Target, the endoribonuclease YoeB from Lactobacillaceae: MNNWHVQAVKSARKDLKKARQSNLNRALMEIIDTLRTNPYAQTQSFEKLTPPAAGKYSRRLNSQHRVVYIIDIPSHTVTILSAWSHYE

Starting antibody Fv: VH: EVQLVQSGAEVKKPGESLKISCKGSGYTDTDDDIGWVRQMPGKGLEWMGIIHLDDPEKRYSPSFQGQVTISADKSISTAYLQWSSLKASDTAMYYCARTDELTEVMDFWGQGTLVTVSS VL: DIQMTQSPSSLSASVGDRVTITCRASQSVGDSLNWYQQKPGKAPKLLIYAISILQSGVPSRFSGSGSGTDFTLTISSLQPEDFATYYCQQNRDDDHTFGQGTKVEVK

Predicted structure:
């Protein structure tokens, strides 16, 4: 669980708190564990978002909400951009 | 590897002030929070509050609001717990712990600072 | 505020025993329920979070279950290093309340 450093942008803290205080808490915990292990894992409806040049990926919390993140390979770091949005 | 090193044990008298510290070392994430936990002798764990090191926003348990001050100096990866006027009932072990910003669980703990307040 | 009540307050067990500790919340905490272990003279250590997710490095003999207000920590076959005090904690709201603890002692 120390392959990738996972962090969040400040604006995602409210989304993370909302998810933690909902019935999606377990799904969020599982996604965070996945990101720390392998942010490319083919689980949780993993998707590279359009446009590809933006370098954004998503994993689903449920049918309506997703975690959106970027990957920086040189620093071995994942940055969560949002945790409760369809359009961000 | 993340490590939290707390300041040494303190022996104080009622009415004295005190500031104890919790310094992160090794892998440090400036987005992580530091939580504080009290354990009175022979008693259980009590959550006191939390502070984010990078953006020193803080939150207290209602039981500790107004009783202590939590602060931080992000330039040295250090959180502080401070009393303006100690009471004998403040005698306890005080732990700091990294509170994971993403999960809000306390996944790494300092070694504790024993504070003894007696006349 | 959410109160967390553990049962029993203490128990005596032998190596190899199955140990079960319960935690009851005064109102629903969803799945925001964590378990910590504390050995004498040592800082607490996270065991389980989100009811049942084992922290890295925690042996598989530890498991968590439950939902809402009633939760259980189970040690399937107690080992000598498992004699300790166990705490549940809710982190659903802004006041991350611990239970009072359950001491597991050698029989």
């Amino acid at each position: 669980m120390n392959n990738w450093h996972v962090q969040a942008v400040k604006s995602a803290r409210k989304d993370l708190k909302k998810a933690r205080q909902s019935n999606l808490n377990r799904a969020l915990m599982e996604i965070i564990d996945t990101l720390r292990t392998n942010p490319y894992a083919q689980t949780q409806s993993f998707e590279k978002l359009t446009p590809p040049a933006a370098g954004k990926y998503s994993r689903r919390l449920n049918s309506q909400h997703r975690v959106v993140y970027i990957i920086d390979i040189p620093s071995h770091t994942v940055t969560i951009l949002s945790a409760w949005s369809h359009y961000e | 590897e993340v490590q939290l090193v707390q300041s040494g044990a303190e022996v104080k008298k009622p009415g004295e002030s005190l500031k104890i510290s919790c310094k992160g070392s090794g892998y440090t994430d400036t987005d992580d929070d530091i939580g504080w936990v009290r354990q009175m002798p022979g008693k259980g764990l009590e959550w006191m509050g939390i502070i984010h090191l990078d953006d020193p926003e803080k939150r207290y348990s209602p039981s500790f609001q107004g009783q202590v001050t939590i602060s931080a100096d992000k330039s040295i990866s250090t959180a502080y717990l401070q009393w303006s006027s100690l009471k004998a009932s403040d005698t306890a072990m005080y732990y700091c712990a990294r509170t994971d910003e993403l999960t809000e669980v306390m996944d790494f703990w300092g070694q504790g600072t024993l504070v003894t307040v007696s006349s | 505020d959410i109160q967390m009540t553990q049962s029993p307050s203490s128990l005596s067990a032998s190596v190899g025993d199955r140990v079960t500790i319960t935690c009851r919340a005064s109102q629903s905490v969803g799945d925001s329920l964590n378990w910590y272990q504390q050995k004498p003279g040592k800082a607490p250590k996270l065991l389980i979070y989100a009811i049942s997710i084992l922290q890295s490095g925690v042996p598989s003999r530890f498991s968590g279950s439950g939902s809402g207000t009633d939760f259980t920590l189970t040690i399937s076959s107690l080992q000598p290093e498992d004699f300790a005090t166990y705490y549940c904690q809710q982190n659903r709201d802004d006041d991350h309340t611990f239970g009072q603890g359950t001491k597991v002692e050698v029989k």

The site spans a strand (His5 to Ala8), a helix bearing Lys10, Arg13, Lys17 and Arg20, a loop (Gln21 to Asn23) and a helical stretch from Asn25 to Arg36. It is rich in positive charge but includes hydrophobic Val6, Met29 and Ile32. Antibody residues carry H: (heavy) or L: (light) and are numbered sequentially along each chain; unprefixed residues belong to the target.

Every structure and effect on binding here is a computational prediction, not a measurement. Each variant is made from the working design, the best so far, and compared with it.

Problem: Is the H:L102E, H:E104R, L:D93N variant predicted to improve on the starting design?

Solution: No, it is a large step backward, with no reliable pose. In the starting CDR-H3, H:Leu102 rests against Val6 and Ile32, and H:Glu104 forms a salt bridge with Arg20. Placing a charge in the hydrophobic patch and an arginine beside an arginine could both hurt. L:Asp93 only grazed Gln21.

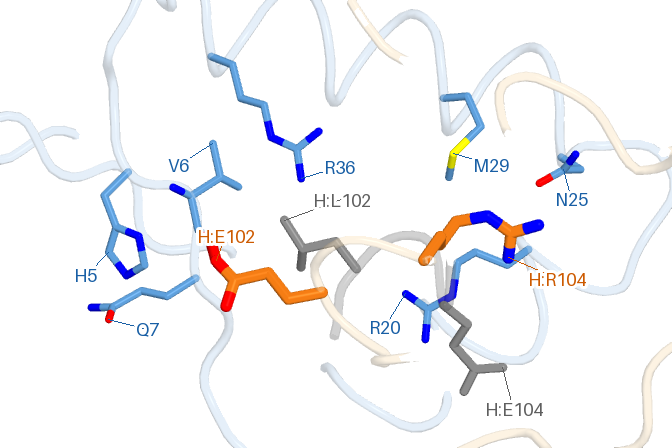
H:L102E and H:E104R near Val6 and Arg20, with old side chains gray, new ones orange and target residues blue. Throughout, dashed lines are the polar contacts of just the one model drawn; the text goes by what most predictions agree on, which may be fewer bonds.

Problem: What consequence are H:D29W and L:D31Y predicted to have for binding?

Solution: Predicted binding weakens, and again the pose is uncertain. H:Asp29 had no stable contact, but L:Asp31 in CDR-L1 hydrogen-bonded to Asn25 and the Arg26 backbone. A bulky ring may be unable to reproduce that close polar fit.

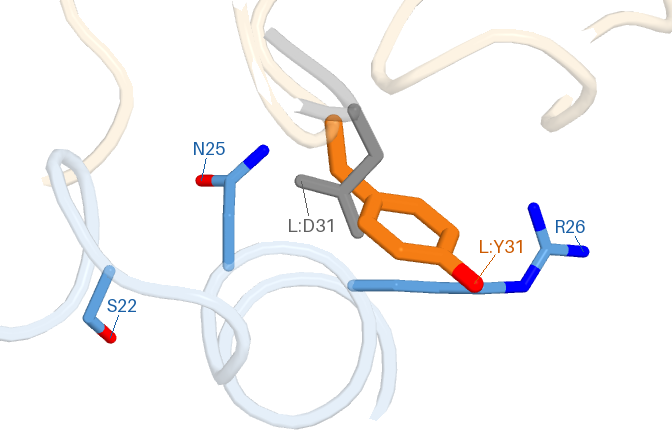
L:D31Y laid onto the earlier pose, beside Ser22, Asn25 and Arg26.

Problem: Is the L:D31W, L:Y49H variant predicted to bind better, worse or the same?

Solution: About the same, but in a different pose. L:Trp31 leaves Asn25 and Arg26 to lie against Met1, Asn3, Asp33 and Arg36, hydrogen-bonding to Asp33 and Thr37. Framework position L:49 loses its Met29 contact. The new contacts may offset those lost. The starting design stays.

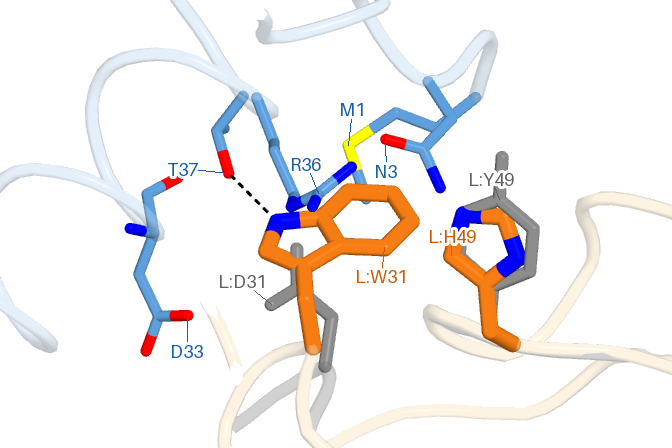
L:D31W and L:Y49H with the old binder laid onto the new pose, near Met1, Asn3, Asp33, Arg36 and Thr37.

Problem: Does the model rate the H:H52D, L:G30D variant an improvement?

Solution: Yes, and it becomes the working design. L:Gly30 had no steady contact, whereas L:Asp30 nestles against Ser22 and Asn23, and neighboring L:Ser32 gains a hydrogen bond to Asn25. In CDR-H2, H:Asp52 gives up the histidine's hydrogen bond to Arg13. A fuller CDR-L1 fit and more negative charge facing a basic site are both plausible explanations.

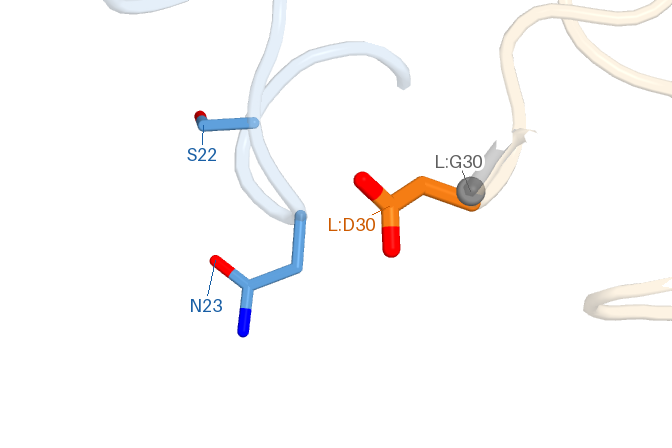
L:G30D beside Ser22 and Asn23.

Problem: How are L:R92Y and L:D94T expected to affect binding?

Solution: The model expects weaker binding. In CDR-L3, L:Arg92 and L:Asp94 both hydrogen-bonded to Gln21, and L:Asp94 formed a salt bridge with Lys17. Neither replacement holds a contact, and L:Asp30 leaves the loop. New salt bridges from H:Asp54 to Lys10 and Arg13 apparently fail to compensate.

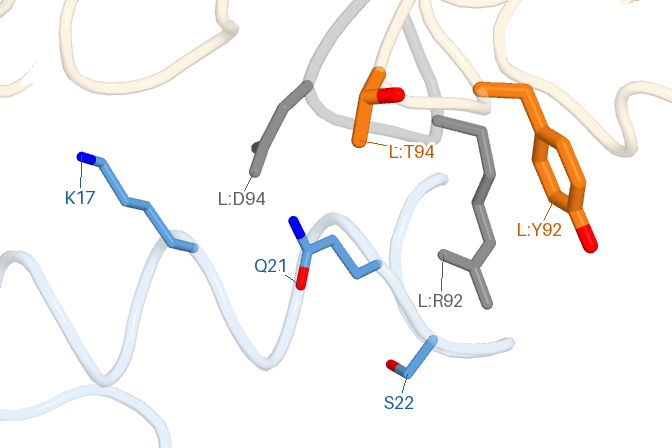
L:R92Y and L:D94T near Lys17, Gln21 and Ser22.

Problem: With H:T103Q, L:D31T and L:D94L, is predicted binding better, worse or the same?

Solution: Worse, and the pose changes. H:Thr103 lay against Met29 and Ile32; the longer, more polar glutamine bonds to the Val6 backbone instead. L:Thr31 bonds to Asp33, away from Asn25, and uncharged L:Leu94 loses the links to Lys17 and Gln21. With the whole antibody shifted, no single mutation can be blamed.

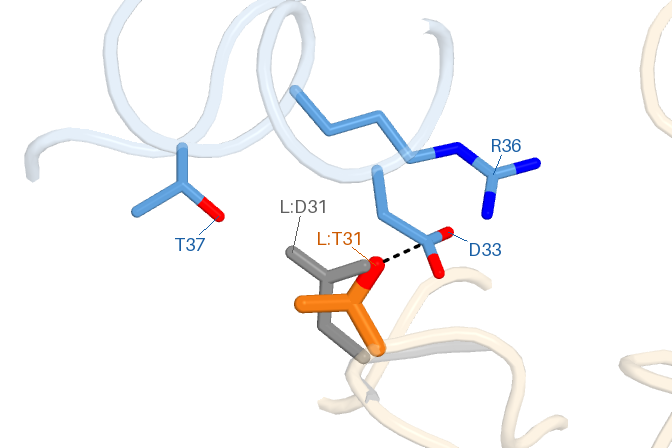
L:D31T with the old binder laid onto the new pose, near Asp33, Arg36 and Thr37.

Problem: Is the H:E101D, L:D30G, L:H96Y variant a predicted improvement on the working design?

Solution: No, it is a step backward. H:Asp101 keeps the salt bridge to Arg13, and neither residue at L:96 engages the target. Returning L:30 to glycine removes its contacts with Ser22 and Asn23, and the L:Ser32 bond to Asn25 disappears too, which makes that reversion the likeliest cause.

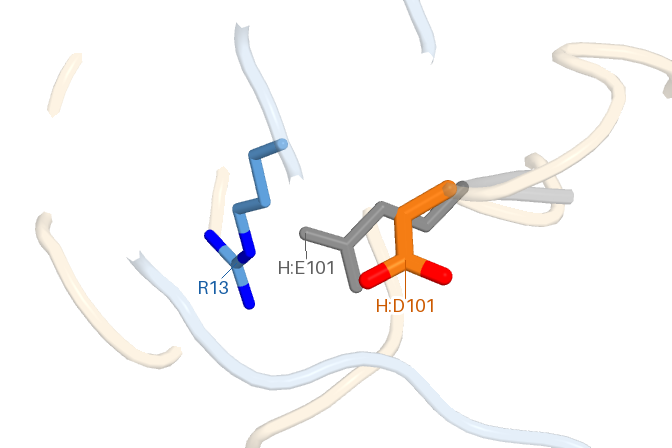
H:E101D beside Arg13.

Problem: What do L:S52W and L:I53N in CDR-L2 do to modelled binding?

Solution: It becomes weaker. L:Trp52 leans on Arg26 where serine made a hydrogen bond, and polar L:Asn53 merely brushes Met29 where isoleucine sat against Met29 and Glu30. L:Asp31 also loses bonds to Asn25 and Arg26, and H:Thr103 leaves Ile32, suggesting a looser fit along this helix.

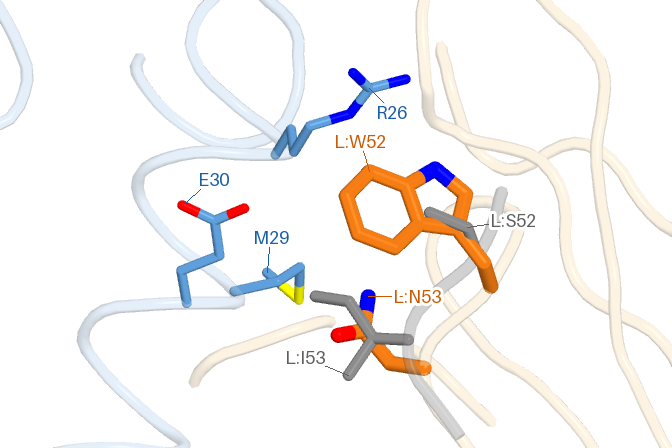
L:S52W and L:I53N near Arg26, Met29 and Glu30.

Problem: Does the L:I53T, L:D93E variant come out better, worse or the same in the prediction?

Solution: Worse. The smaller L:Thr53 loses Met29 and Glu30, while L:Glu93 grazes Gln21 just as aspartate did. L:Asp31 gains a salt bridge with Arg26, but H:Thr103 parts from Ile32 and L:Asp30 from the loop. Both polar replacements at L:53 suggest that its hydrophobic bulk is useful.

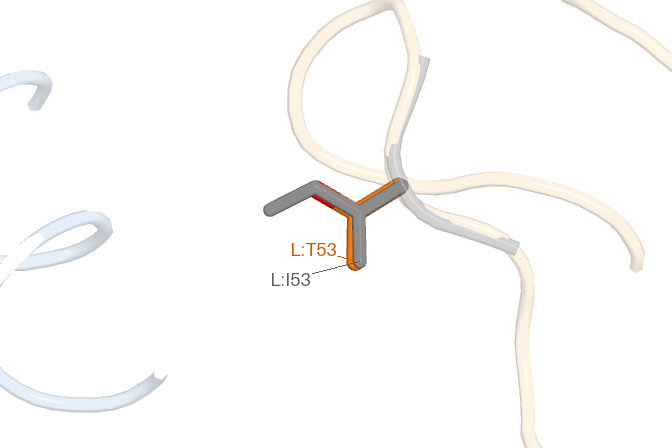
L:I53T with the old binder laid onto the new pose, and no target residue close enough to draw.

Problem: Is the H:T30Y, L:D31W, L:R92E variant expected to surpass the working design?

Solution: No, it is predicted to fall behind. L:Trp31 touches Arg26 without the aspartate's hydrogen bonds, L:Glu92 loses Gln21, and H:Tyr30 loses a marginal contact with His5. The contacts of L:Asp30 and the L:Asp94 salt bridge also vanish. Adding an acid is evidently no guarantee, even against a basic target.

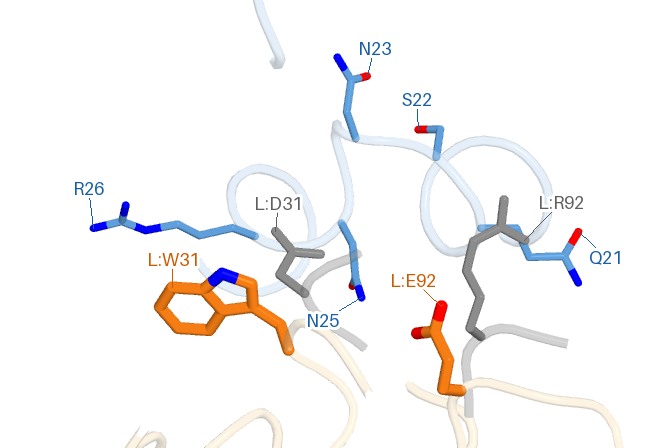
L:D31W and L:R92E near Gln21, Ser22, Asn23, Asn25 and Arg26.

Problem: What is the predicted effect of H:L102Y and L:D30E on binding?

Solution: Predicted binding weakens. H:Tyr102 keeps Val6 and Ile32, adds Gln7, Ala8 and Leu16, and hydrogen-bonds to the strand's backbone. L:Glu30 still meets Ser22 and Asn23. H:Thr103 loses Ile32, perhaps crowded by the ring, but the contacts do not clearly explain the decline.

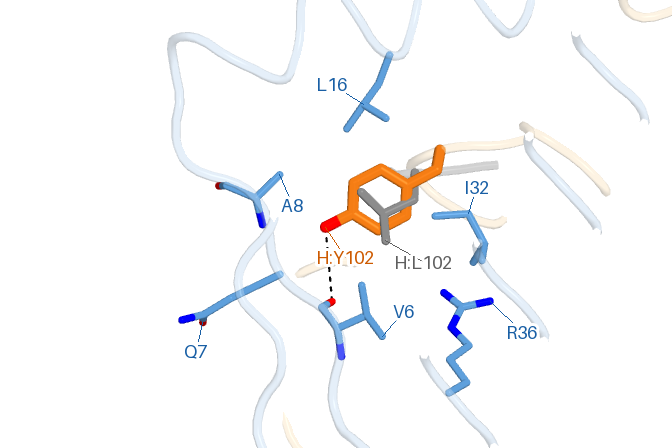
H:L102Y among Val6, Gln7, Ala8, Leu16 and Ile32.

Problem: Is the L:D30S, L:R92M variant modelled as better, worse or the same?

Solution: Worse. L:Ser30 only skims Ser22 and Asn23, and methionine, lacking arginine's hydrogen-bond donors, makes scant contact with Arg20 and Gln21. L:Asp31 loses a bond to Asn25 and L:Asp94 its bond to Gln21. The hold on the target's loop seems to slacken from both sides.

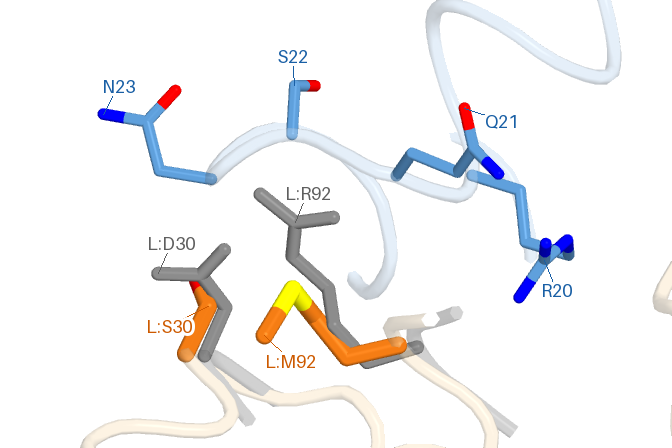
L:D30S and L:R92M near Arg20, Gln21, Ser22 and Asn23.

Problem: Is the L:D31T, L:D93T variant predicted to be an improvement?

Solution: Yes, and both mutations are carried forward. This time L:Thr31 preserves the hydrogen bonds to Asn25 and the Arg26 backbone, so a small polar residue can serve here without a charge. L:Thr93 remains peripheral. L:Arg92 gains a bond to the Ser22 backbone as L:Asp30 loses touch with that residue. These modest changes leave the source of the gain unclear.

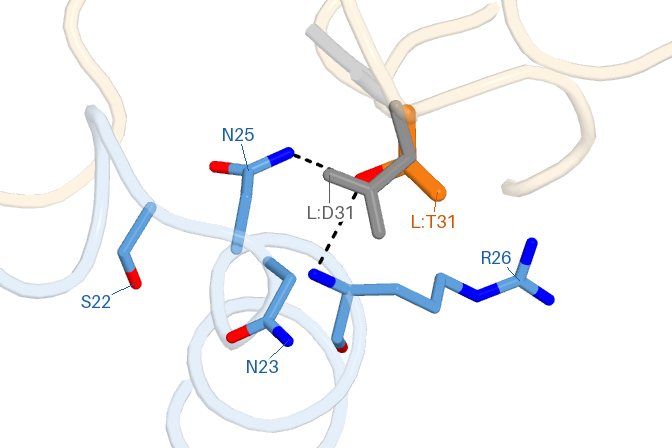
L:D31T beside Ser22, Asn23, Asn25 and Arg26.

Problem: What consequence do H:E101D, H:V105L and L:R92F have for computed binding?

Solution: It becomes stronger, and this is now the working design. L:Phe92 lies against Gln21 and Ser22 without arginine's hydrogen bonds, and removes a positive charge near a basic surface. H:Asp101 retains the Arg13 salt bridge but drops a backbone bond to Arg20, and H:Leu105 just reaches Met29. L:Ser32 gains a bond to the Arg20 backbone and L:Tyr49 one to Asp33, though L:Ile53 leaves Met29. Any of the mutations may contribute.

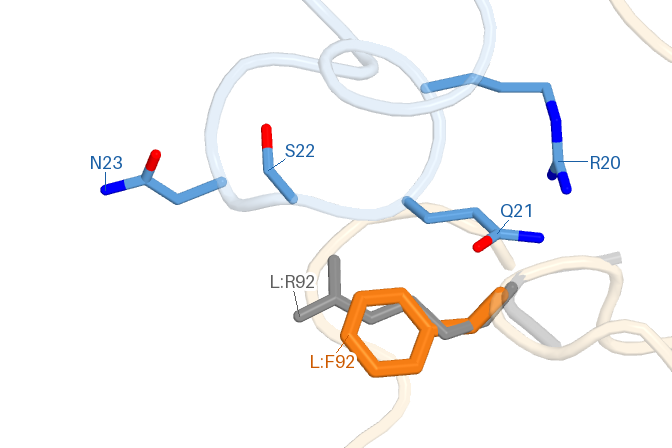
L:R92F beside Arg20, Gln21, Ser22 and Asn23.

Problem: With H:L102I and L:F92Y, does the model expect better, worse or the same binding?

Solution: About the same, so neither is kept. H:Ile102 extends the leucine's contacts to Gln7, Ala8 and Leu16. L:Tyr92 sits against Gln21 and Ser22 as phenylalanine did, adding a backbone bond to Gln21. Both conservative swaps seem tolerated, which suggests that the earlier L:R92Y variant suffered from its accompanying L:D94T or its different background.

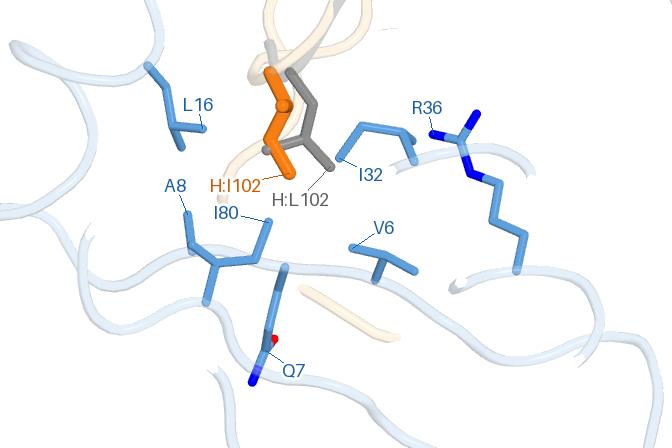
H:L102I among Val6, Gln7, Ala8, Leu16 and Ile32.

Problem: Is the H:D32Y, H:E104M variant a predicted improvement on the working design?

Solution: Yes, and both mutations are kept. H:Met104 gives up the salt bridge but still lies against Arg20, whose long aliphatic stem can suit a flexible nonpolar partner. Position H:32 in CDR-H1 has no stable contact before or after, so any effect there is probably indirect. The contacts alone do not account for the gain.

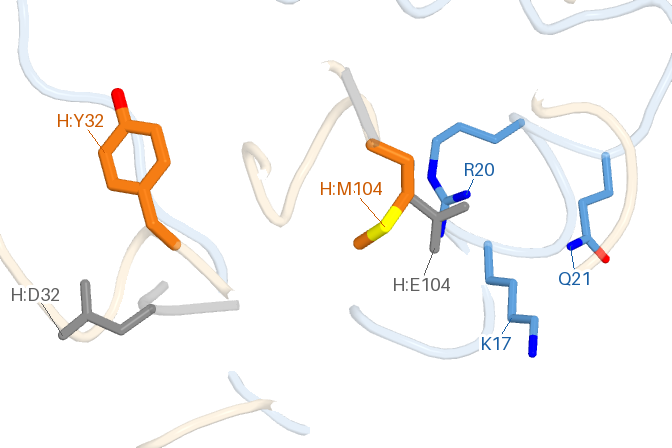
H:E104M and H:D32Y, shown with Lys17, Arg20 and Gln21.

This last variant is the best overall, with a confidently modelled interface and far better predicted binding than the start. It carries H:D32Y, H:H52D, H:E101D, H:E104M, H:V105L, L:G30D, L:D31T, L:R92F and L:D93T.

Final design: VH: EVQLVQSGAEVKKPGESLKISCKGSGYTDTDYDIGWVRQMPGKGLEWMGIIDLDDPEKRYSPSFQGQVTISADKSISTAYLQWSSLKASDTAMYYCARTDDLTMLMDFWGQGTLVTVSS VL: DIQMTQSPSSLSASVGDRVTITCRASQSVDTSLNWYQQKPGKAPKLLIYAISILQSGVPSRFSGSGSGTDFTLTISSLQPEDFATYYCQQNFTDDHTFGQGTKVEVK

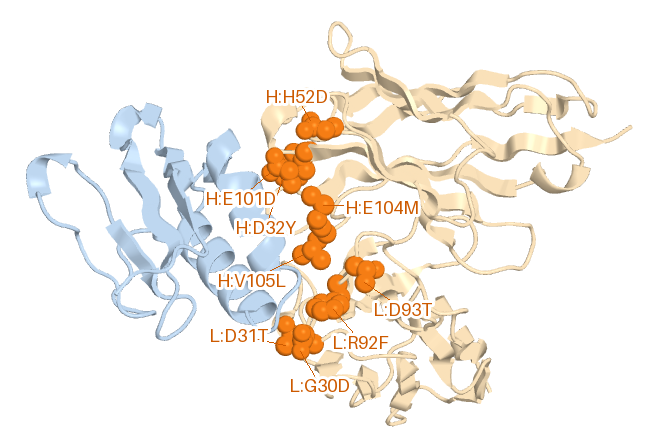
The whole final complex, with the target pale blue, the binder pale orange and side chains that differ from the start as orange spheres.

Against this target, the predictions favor acids facing the basic residues: H:Asp55 for Lys10, H:Asp101 and H:Asp52 (which makes its salt bridge in the final model) for Arg13, H:Asp100 for Arg36, and L:Asp94 for Lys17. Arg20 accepts nonpolar methionine at H:104. The hydrophobic patch of Val6, Met29 and Ile32 suits leucine or isoleucine at H:102 and compact threonine at H:103, with L:Tyr49 and L:Ile53 along the neighboring helix. Around Gln21 to Arg26, the models favor aspartate at L:30, a small hydrogen-bonding residue at L:31, and phenylalanine or tyrosine at L:92.

The predictions argue against glutamate or tyrosine at H:102, arginine at H:104, bulky rings at L:31, polar residues at L:53, and replacing L:Asp30 or L:Asp94. Since every variant combines mutations, these preferences are inferences, firmest where several variants agree.